# Nanobody recognition of a DUF2141 domain-containing protein

The target was a DUF2141 domain-containing protein from a Saprospiraceae bacterium.

Target sequence: MKHLLTTIAIFISLVSFAQTNSLTVTVTNFKNNQGKVMVGIYNGANTFMKKTIYSKVGDIKANTAKVVFENIPDGEFAISLYHDENNNGKLDTGWFGIPKEGYGCSNDAKGNMGPPKYEDAKFQLTDNKSMVIKLN

Starting nanobody, numbered sequentially along its chain: QVQLQESGGGLVQAGGSLRLSCAASGTIDDDISDGWYRQAPGKQREWVAGIYSDGDTTYADFVKGRFTISRDNAKNTVFLQMNSLKPEDTAVYYCNRADPFDIGSPDPWGKGTQVTVSS

Folding the sequences together gives this model.
């Protein structure tokens, strides 16, 4: 008896969805748990520390905060964040624009005689990412 | 250009209530932080209450439990419900709207609304 073998070609249709990533930011070295952490994500030097593309307000517990951003496309970004200890919703600065409150950037970027620069803080996001930013 | 206009102040007896409103002109941004401040004669302006972009609220210790801040984004309006008012609450009340992520821009102030609490 000859069995007719029928080959069924299964065509897997590739449905292209826009890739998105999660970005987890853990902030450490809070001097107390009062207030909030203000976390900003920027996508260019001309907007850095002026206009975020994403932002979140984070809660502080045990001198640490964890903020998760979902649905972030692949791209180049920088993070700037600060401890809004006095609940005024702004970064308080002192002489020469130097922050008075706890402050941090991606890549541990620090200013040299001024605020940090986007070029020092920038990073590529191409997959899910976790980072730790220590307040100064 | 953002303009702020406070309203709802007036004369009220101790123990009474008032509801302040702050109408803002301009486009609502997801990054807005709003606050209420007050200034009594001969004193510095002091923070009273705040509401963050995520809707969380914070209060100064001296008004805790008596005042409630809220925001109606559809009306671009921030409120301060003031209950159990005391003569010490007599002041001009100001709202302020900040972009917490634009650290170089001046923040606008409204003209204020007078609250007077009689004993």
């Amino acid at each position: 008896m000859k069995h007719l073998l029928t080959t069924i070609a299964i065509f897997i249709s590739l449905v292209s969805f826009a890739q998105t990533n999660s970005l987890t930011v853990t902030v450490t070295n809070f001097k107390n748990n009062q207030g909030k952490v203000m976390v900003g994500i920027y996508n260019g030097a001309n907007t850095f520390m002026k206009k975020t593309i994403y932002s979140k307000v984070g809660d502080i517990k045990a001198n640490t905060a964890k903020v998760v951003f979902e649905n972030i496309p692949d791209g180049e970004f920088a993070i700037s964040l600060y401890h809004d200890e006095n609940n005024n919703g702004k970064l308080d600065t002192g002489w020469f624009g130097i922050p008075k409150e706890g402050y941090g950037c991606s890549n541990d970027a620090k200013g040299n005689m001024g605020p940090p620069k986007y070029e020092d803080a920038k990073f590529q996001l191409t997959d899910n990412k976790s980072m730790v930013i220590k307040l100064n | 250009q953002v303009q702020l206009q406070e309203s709802g102040g007036g004369l009220v007896q101790a123990g009474g209530s008032l509801r302040l409103s702050c109408a803002a002109s301009g486009t609502i941004d997801d990054d807005i932080s709003d606050g209420w401040y007050r200034q009594a004669p001969g004193k510095q302006r002091e923070w009273v209450a705040g509401i963050y972009s995520d809707g969380d609220t914070t209060y100064a210790d001296f008004v805790k439990g008596r005042f409630t801040i809220s925001r109606d984004n559809a009306k671009n309006t921030v409120f301060l419900q003031m209950n159990s008012l005391k003569p010490e609450d007599t002041a001009v009340y100001y709202c302020n709207r900040a972009d917490p992520f634009d650290i170089g821009s001046p923040d606008p102030w409204g003209k204020g609304t007078q609250v007077t609490v009689s004993s």

All structures and binding effects were computed rather than measured, and may be mistaken.

## 1. Asp29 to Ala, Phe101 to Tyr, Ile103 to Gln

Mutating the nanobody's Asp29 to Ala, Phe101 to Tyr and Ile103 to Gln was predicted to weaken binding. In CDR1, Asp29 had formed a salt bridge with target Lys51. In CDR3, Phe101 had rested on target Met38, Val39 and Gly40, and Ile103 on target Met49 and Leu91. Losing a charge pair or adding polarity to these nonpolar contacts may have hurt, but the mutant could not be placed reliably. The starting design remained the incumbent.

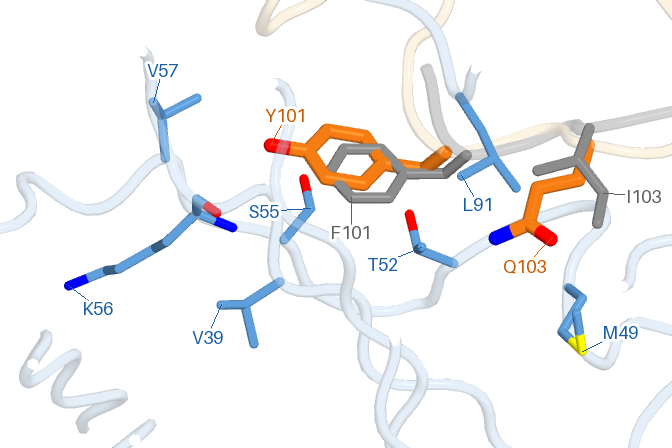
Phe101 to Tyr and Ile103 to Gln, with old side chains gray, new ones orange, and target residues including Val39, Met49 and Leu91 blue. In every panel, a dashed line is a polar contact in that particular model; some don't hold up in repeat predictions, and the text doesn't count them.

## 2. Asp54 to Phe, Asp56 to Glu, Asp107 to Leu

Predicted affinity fell on changing Asp54 to Phe, Asp56 to Glu and Asp107 to Leu. Asp54 had lain against target Val57, while Asp56 and Asp107 had formed salt bridges with target Lys36 and Lys90, respectively. Leucine cannot form such a bridge, but without a dependable model of the complex the cause stayed uncertain.

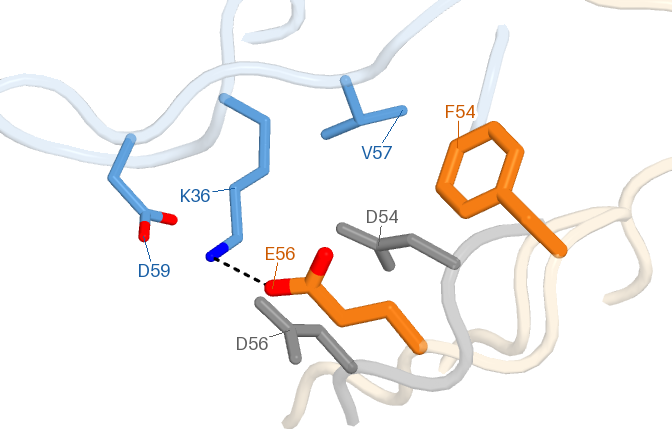
Asp54 to Phe and Asp56 to Glu beside target Lys36, Val57 and Asp59.

## 3. Ser33 to Tyr

Ser33 to Tyr, in CDR1, was predicted to strengthen binding, and this mutant became the incumbent. Serine had only grazed target Gly89. Tyrosine lay against target Asn88 and Gly89 and hydrogen-bonded to the backbone of target Asn87. Its longer reach and flat ring apparently suited this loop, outweighing a lost hydrogen bond between nanobody Tyr52 and target Asn87.

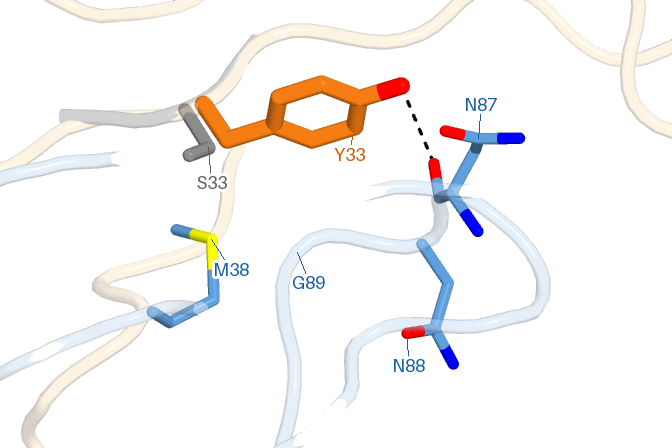
Ser33 to Tyr with target Asn87, Asn88 and Gly89.

## 4. Tyr52 to Gln

A large predicted loss followed from Tyr52 to Gln in CDR2. The tyrosine had covered target Met38 and Val57, whereas glutamine kept only the Val57 contact. A narrow, polar side chain was probably a poor substitute for an aromatic ring over these nonpolar strand residues.

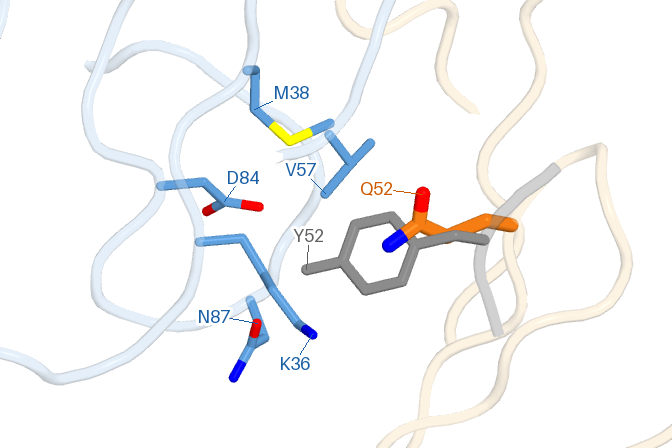
Tyr52 to Gln among target Lys36, Met38, Val57, Asp84 and Asn87.

## 5. Ser53 to Pro

Predicted affinity rose with Ser53 to Pro, which was carried forward. Serine had made no lasting target contact, and proline merely brushed target Met38 and Val57. Elsewhere, nanobody Tyr52 regained its hydrogen bond to target Asn87, while nanobody Asp54 and Ile103 settled against target Val57 and Tyr82, respectively. Proline restricts the backbone, so it may have acted by holding CDR2 in a favorable shape.

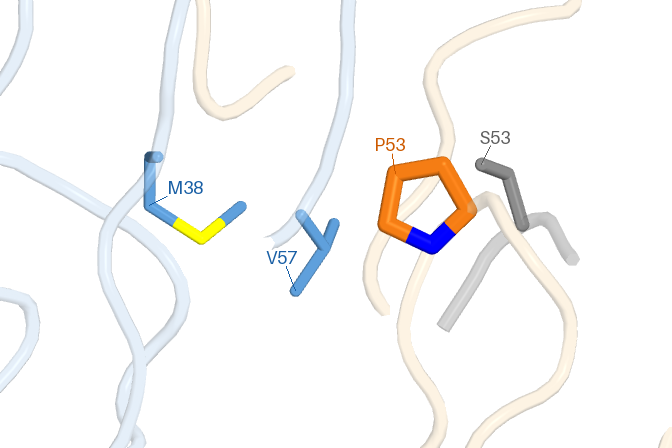
Ser53 to Pro near target Met38 and Val57.

## 6. Tyr33 to Asn

Tyr33 to Asn was predicted to impair binding. Asparagine still touched target Asn87 and found a hydrogen bond to target Asp84, but gave up the bond to the Asn87 backbone and the contacts with target Asn88 and Gly89. Nanobody Tyr52 also rearranged its hydrogen bonds and left target Val57. The new polar contacts seemingly could not repay the lost packing.

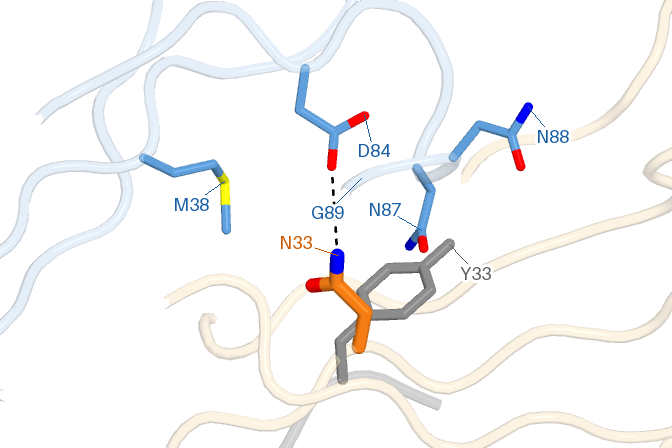
Tyr33 to Asn with target Asp84, Asn87, Asn88 and Gly89.

## 7. Asp31 to Thr

Asp31 to Thr left predicted affinity essentially unchanged, and the incumbent stood. The CDR1 aspartate had hydrogen-bonded to target Thr52 and Ser55, which threonine scarcely reached. Those bonds may have been worth little on balance, as is common where water competes for the same groups.

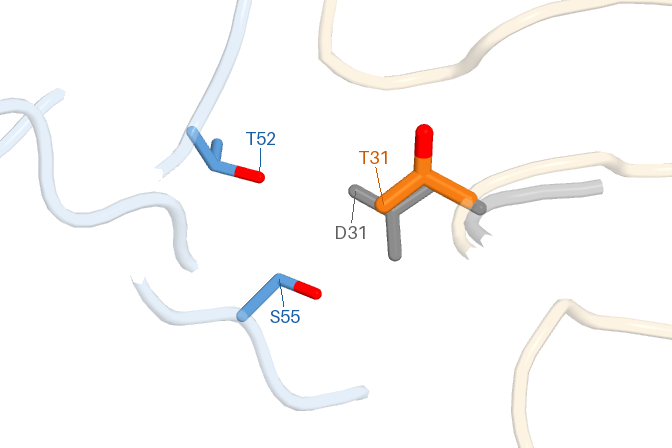
Asp31 to Thr beside target Thr52 and Ser55.

## 8. Phe101 to Ser

With Phe101 to Ser, predicted affinity fell sharply. The ring had fitted against target Met38, Val39, Gly40, Thr52 and Ser55. Serine preserved the main-chain hydrogen bonds to target Tyr42 and Lys50, touched target Lys51 and added bonds to Thr52, but abandoned the ring's other partners. Burying a large hydrophobic group therefore appeared to matter more than extra hydrogen bonding.

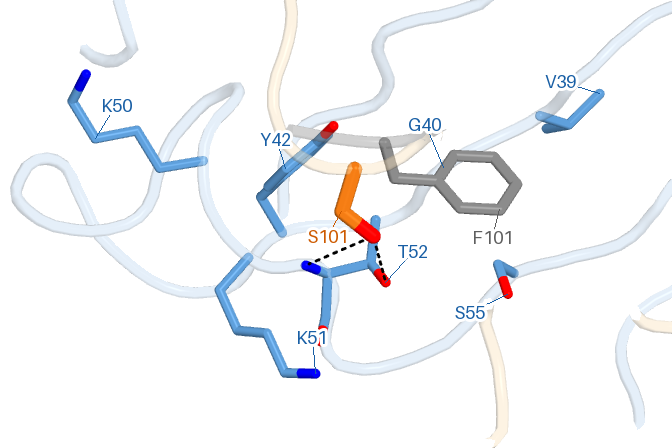
Phe101 to Ser among target Val39, Gly40, Tyr42, Thr52 and Ser55.

## 9. Asp102 to Arg

Asp102 to Arg made no appreciable difference to predicted binding and was not retained. Both residues lay against target Lys50 despite their opposite charges, suggesting that contact mattered more than charge here. Nanobody Asp30 gained a salt bridge with target Lys51 while nanobody Ile103 parted from target Tyr82, changes that may have offset each other.

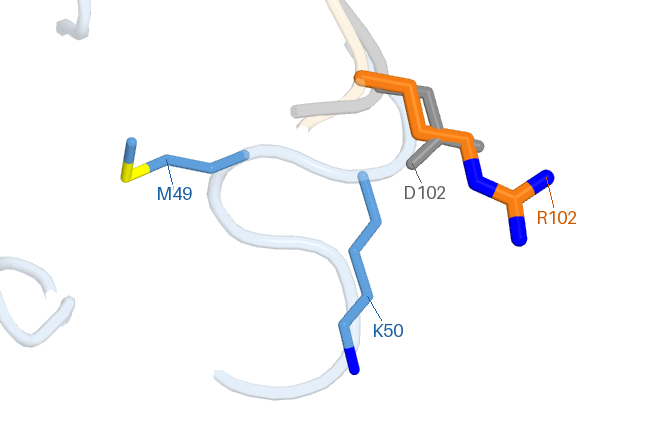
Asp102 to Arg near target Met49 and Lys50.

## 10. Tyr33 to Ser, Pro53 to Ser, Ala98 to Asp

Together, Tyr33 to Ser, Pro53 to Ser and Ala98 to Asp were predicted to diminish binding greatly. The reversions undid both earlier gains, and position 33 lost its hold on the target's Asn87 to Gly89 loop. Nanobody Asp98 only skimmed target Lys90, forming no salt bridge. Its effect could not be separated from that of the reversions.

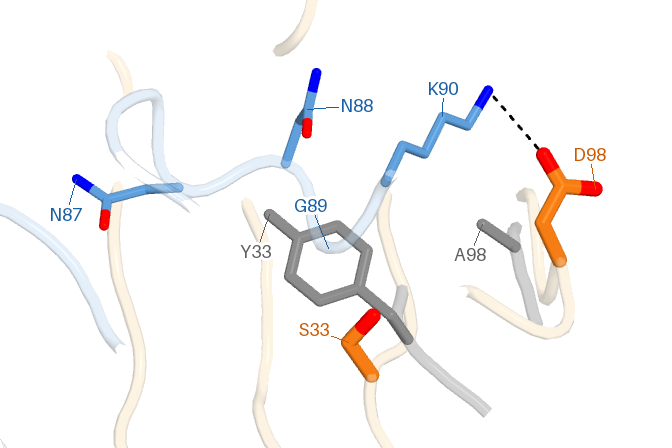
Tyr33 to Ser and Ala98 to Asp with target Asn87 through Lys90.

## 11. Tyr33 to Asn, Asp54 to Trp, Asp102 to Glu

Combining Tyr33 to Asn, Asp54 to Trp and Asp102 to Glu brought a steep predicted loss. The original residues had contacted the target's Asn87 loop, Val57 and Lys50, respectively. Asn33 had already been unfavorable alone, and tryptophan might have crowded Val57, but no trustworthy binding geometry emerged to support that idea.

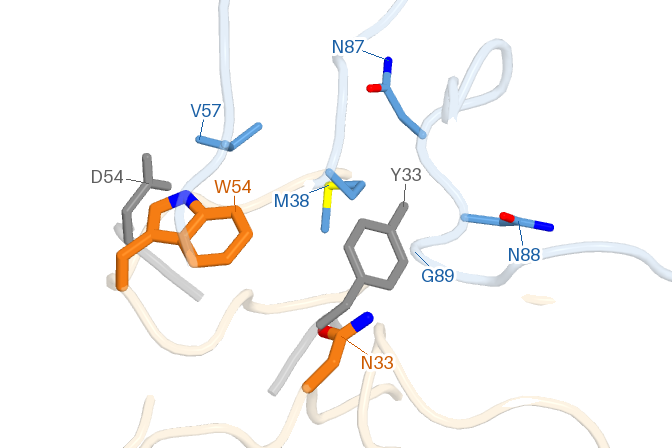
Tyr33 to Asn and Asp54 to Trp near target Met38, Val57 and Asn87.

## 12. Tyr33 to Val, Asp99 to Asn, Asp102 to Asn

The mutant carrying Tyr33 to Val, Asp99 to Asn and Asp102 to Asn showed a predicted loss. Valine met target Gly89 but no longer reached target Asn87 or Asn88. Nanobody position 99 stayed peripheral, and Asn102 kept the contact with target Lys50. Removal of the ring was the likeliest cause, although the mutations were not separated.

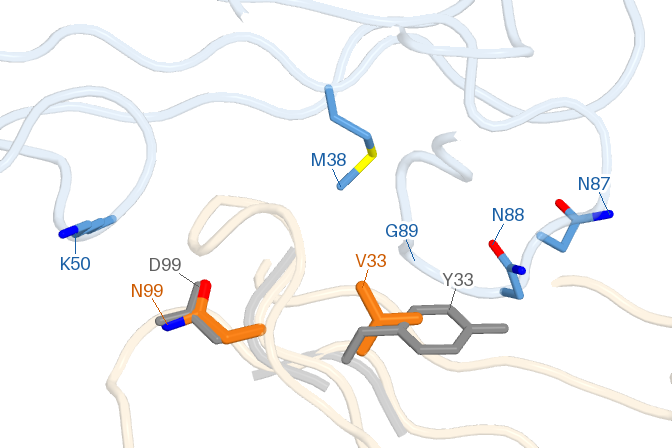
Tyr33 to Val and Asp99 to Asn with target Lys50, Asn87 and Gly89.

## 13. Asp56 to Glu

Predicted affinity held about level after Asp56 to Glu, so the aspartate stayed. Either acid formed a salt bridge with target Lys36 while sitting near the like charge of target Asp59. The extra methylene apparently left this balance of attraction and repulsion intact.

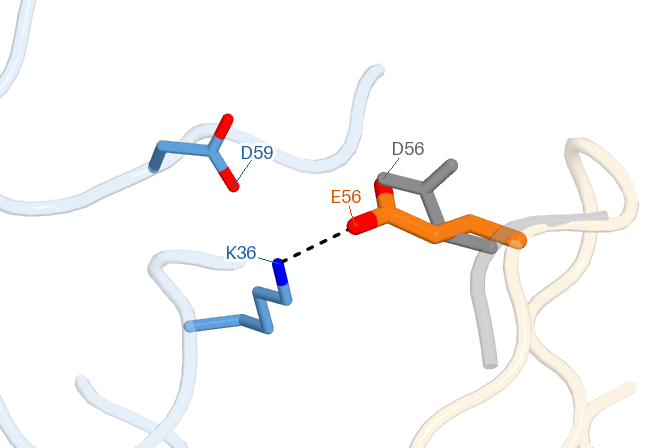
Asp56 to Glu beside target Lys36 and Asp59.

## 14. Ile28 to Pro, Asp31 to Asn, Asp99 to Tyr

Ile28 to Pro, Asp31 to Asn and Asp99 to Tyr were jointly predicted to improve binding, giving a new incumbent. The contacts did not explain why. Position 28 still made no steady contact, Asn31 preserved the hydrogen bonds to target Thr52 and Ser55, and position 99 traded a glancing contact with target Lys50 for one with target Gly89. A stiffer CDR1 or reduced negative charge might have contributed.

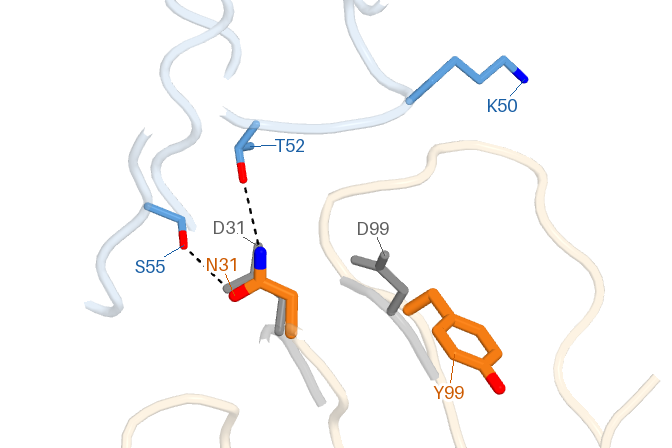
Asp31 to Asn and Asp99 to Tyr near target Lys50, Thr52 and Ser55.

## 15. Asn31 to Tyr, Tyr33 to Gln, Tyr99 to Phe

Changing Asn31 to Tyr, Tyr33 to Gln and Tyr99 to Phe was predicted to weaken binding severely. The mutations replaced the hydrogen-bond partner of target Thr52 and Ser55, as well as the ring on the target's Asn87 loop. The modelled complex was too uncertain to show which change mattered most.

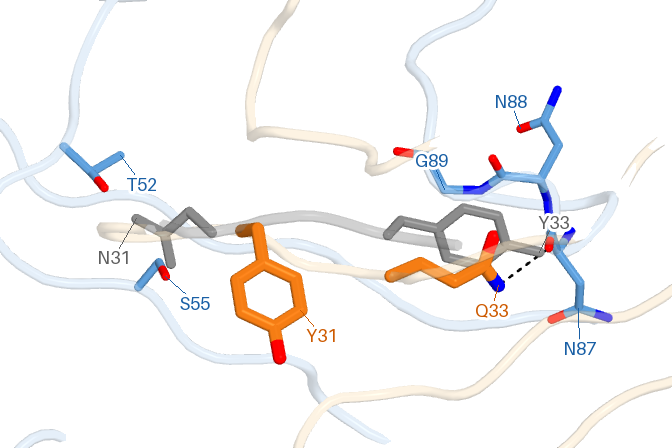
Asn31 to Tyr and Tyr33 to Gln with target Thr52, Ser55 and Asn87.

## 16. Asp102 to Gly

Asp102 to Gly produced a large predicted loss. Glycine made only faint contact with target Met49 and Lys50. Its nanobody neighbor Ile103 lost a backbone hydrogen bond to Met49, along with packing against Met49 and target Tyr82. Since arginine had been tolerated here, a missing side chain and a looser CDR3 were likelier explanations than the missing charge.

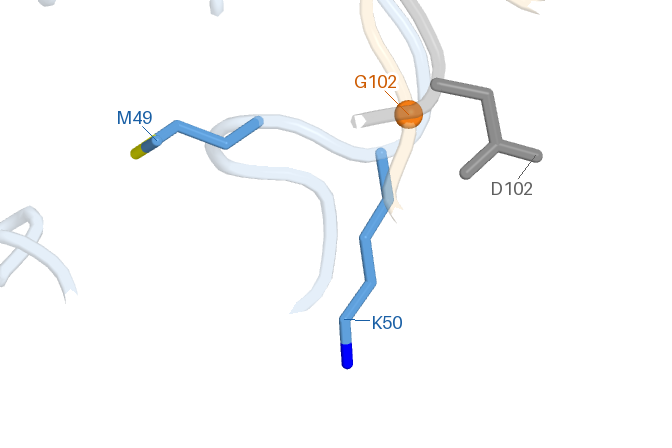
Asp102 to Gly beside target Met49 and Lys50.

## What the predictions favored

Mutant 14 was the best design, with predicted binding far stronger than at the start. It carried Ile28 to Pro, Asp31 to Asn, Ser33 to Tyr, Ser53 to Pro and Asp99 to Tyr, and its interface was modelled with confidence.

Final sequence: QVQLQESGGGLVQAGGSLRLSCAASGTPDDNIYDGWYRQAPGKQREWVAGIYPDGDTTYADFVKGRFTISRDNAKNTVFLQMNSLKPEDTAVYYCNRAYPFDIGSPDPWGKGTQVTVSS

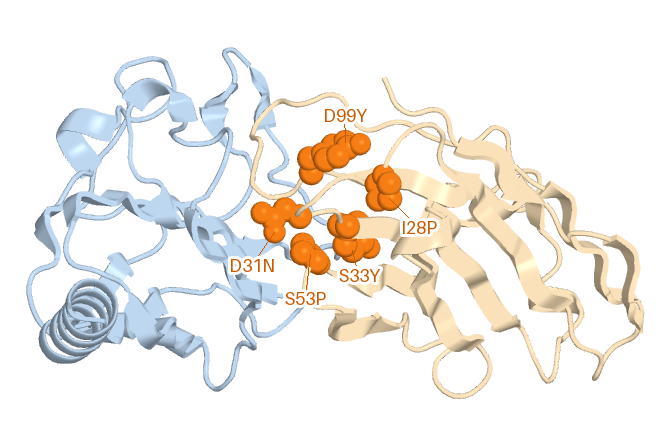
The final complex, with the target pale blue, the nanobody pale orange and side chains differing from the start as orange spheres.

The predictions favored a binder built on aromatic side chains: Phe101 over target Met38 to Gly40, Tyr52 across target Met38 and Val57, and Tyr33 along target Asn87 to Gly89. They also favored proline at binder position 53 and a side chain at 102, probably to shape the loops and keep Ile103 against target Met49.

The binder's polar positions were more forgiving: 31 accepted Thr, 56 accepted Glu and 102 accepted Arg. Salt bridges to target Lys36 and Lys90 persisted, though neither was removed on its own. The predictions disfavored glycine at 102 and smaller polar replacements for the key rings, even when those added hydrogen bonds.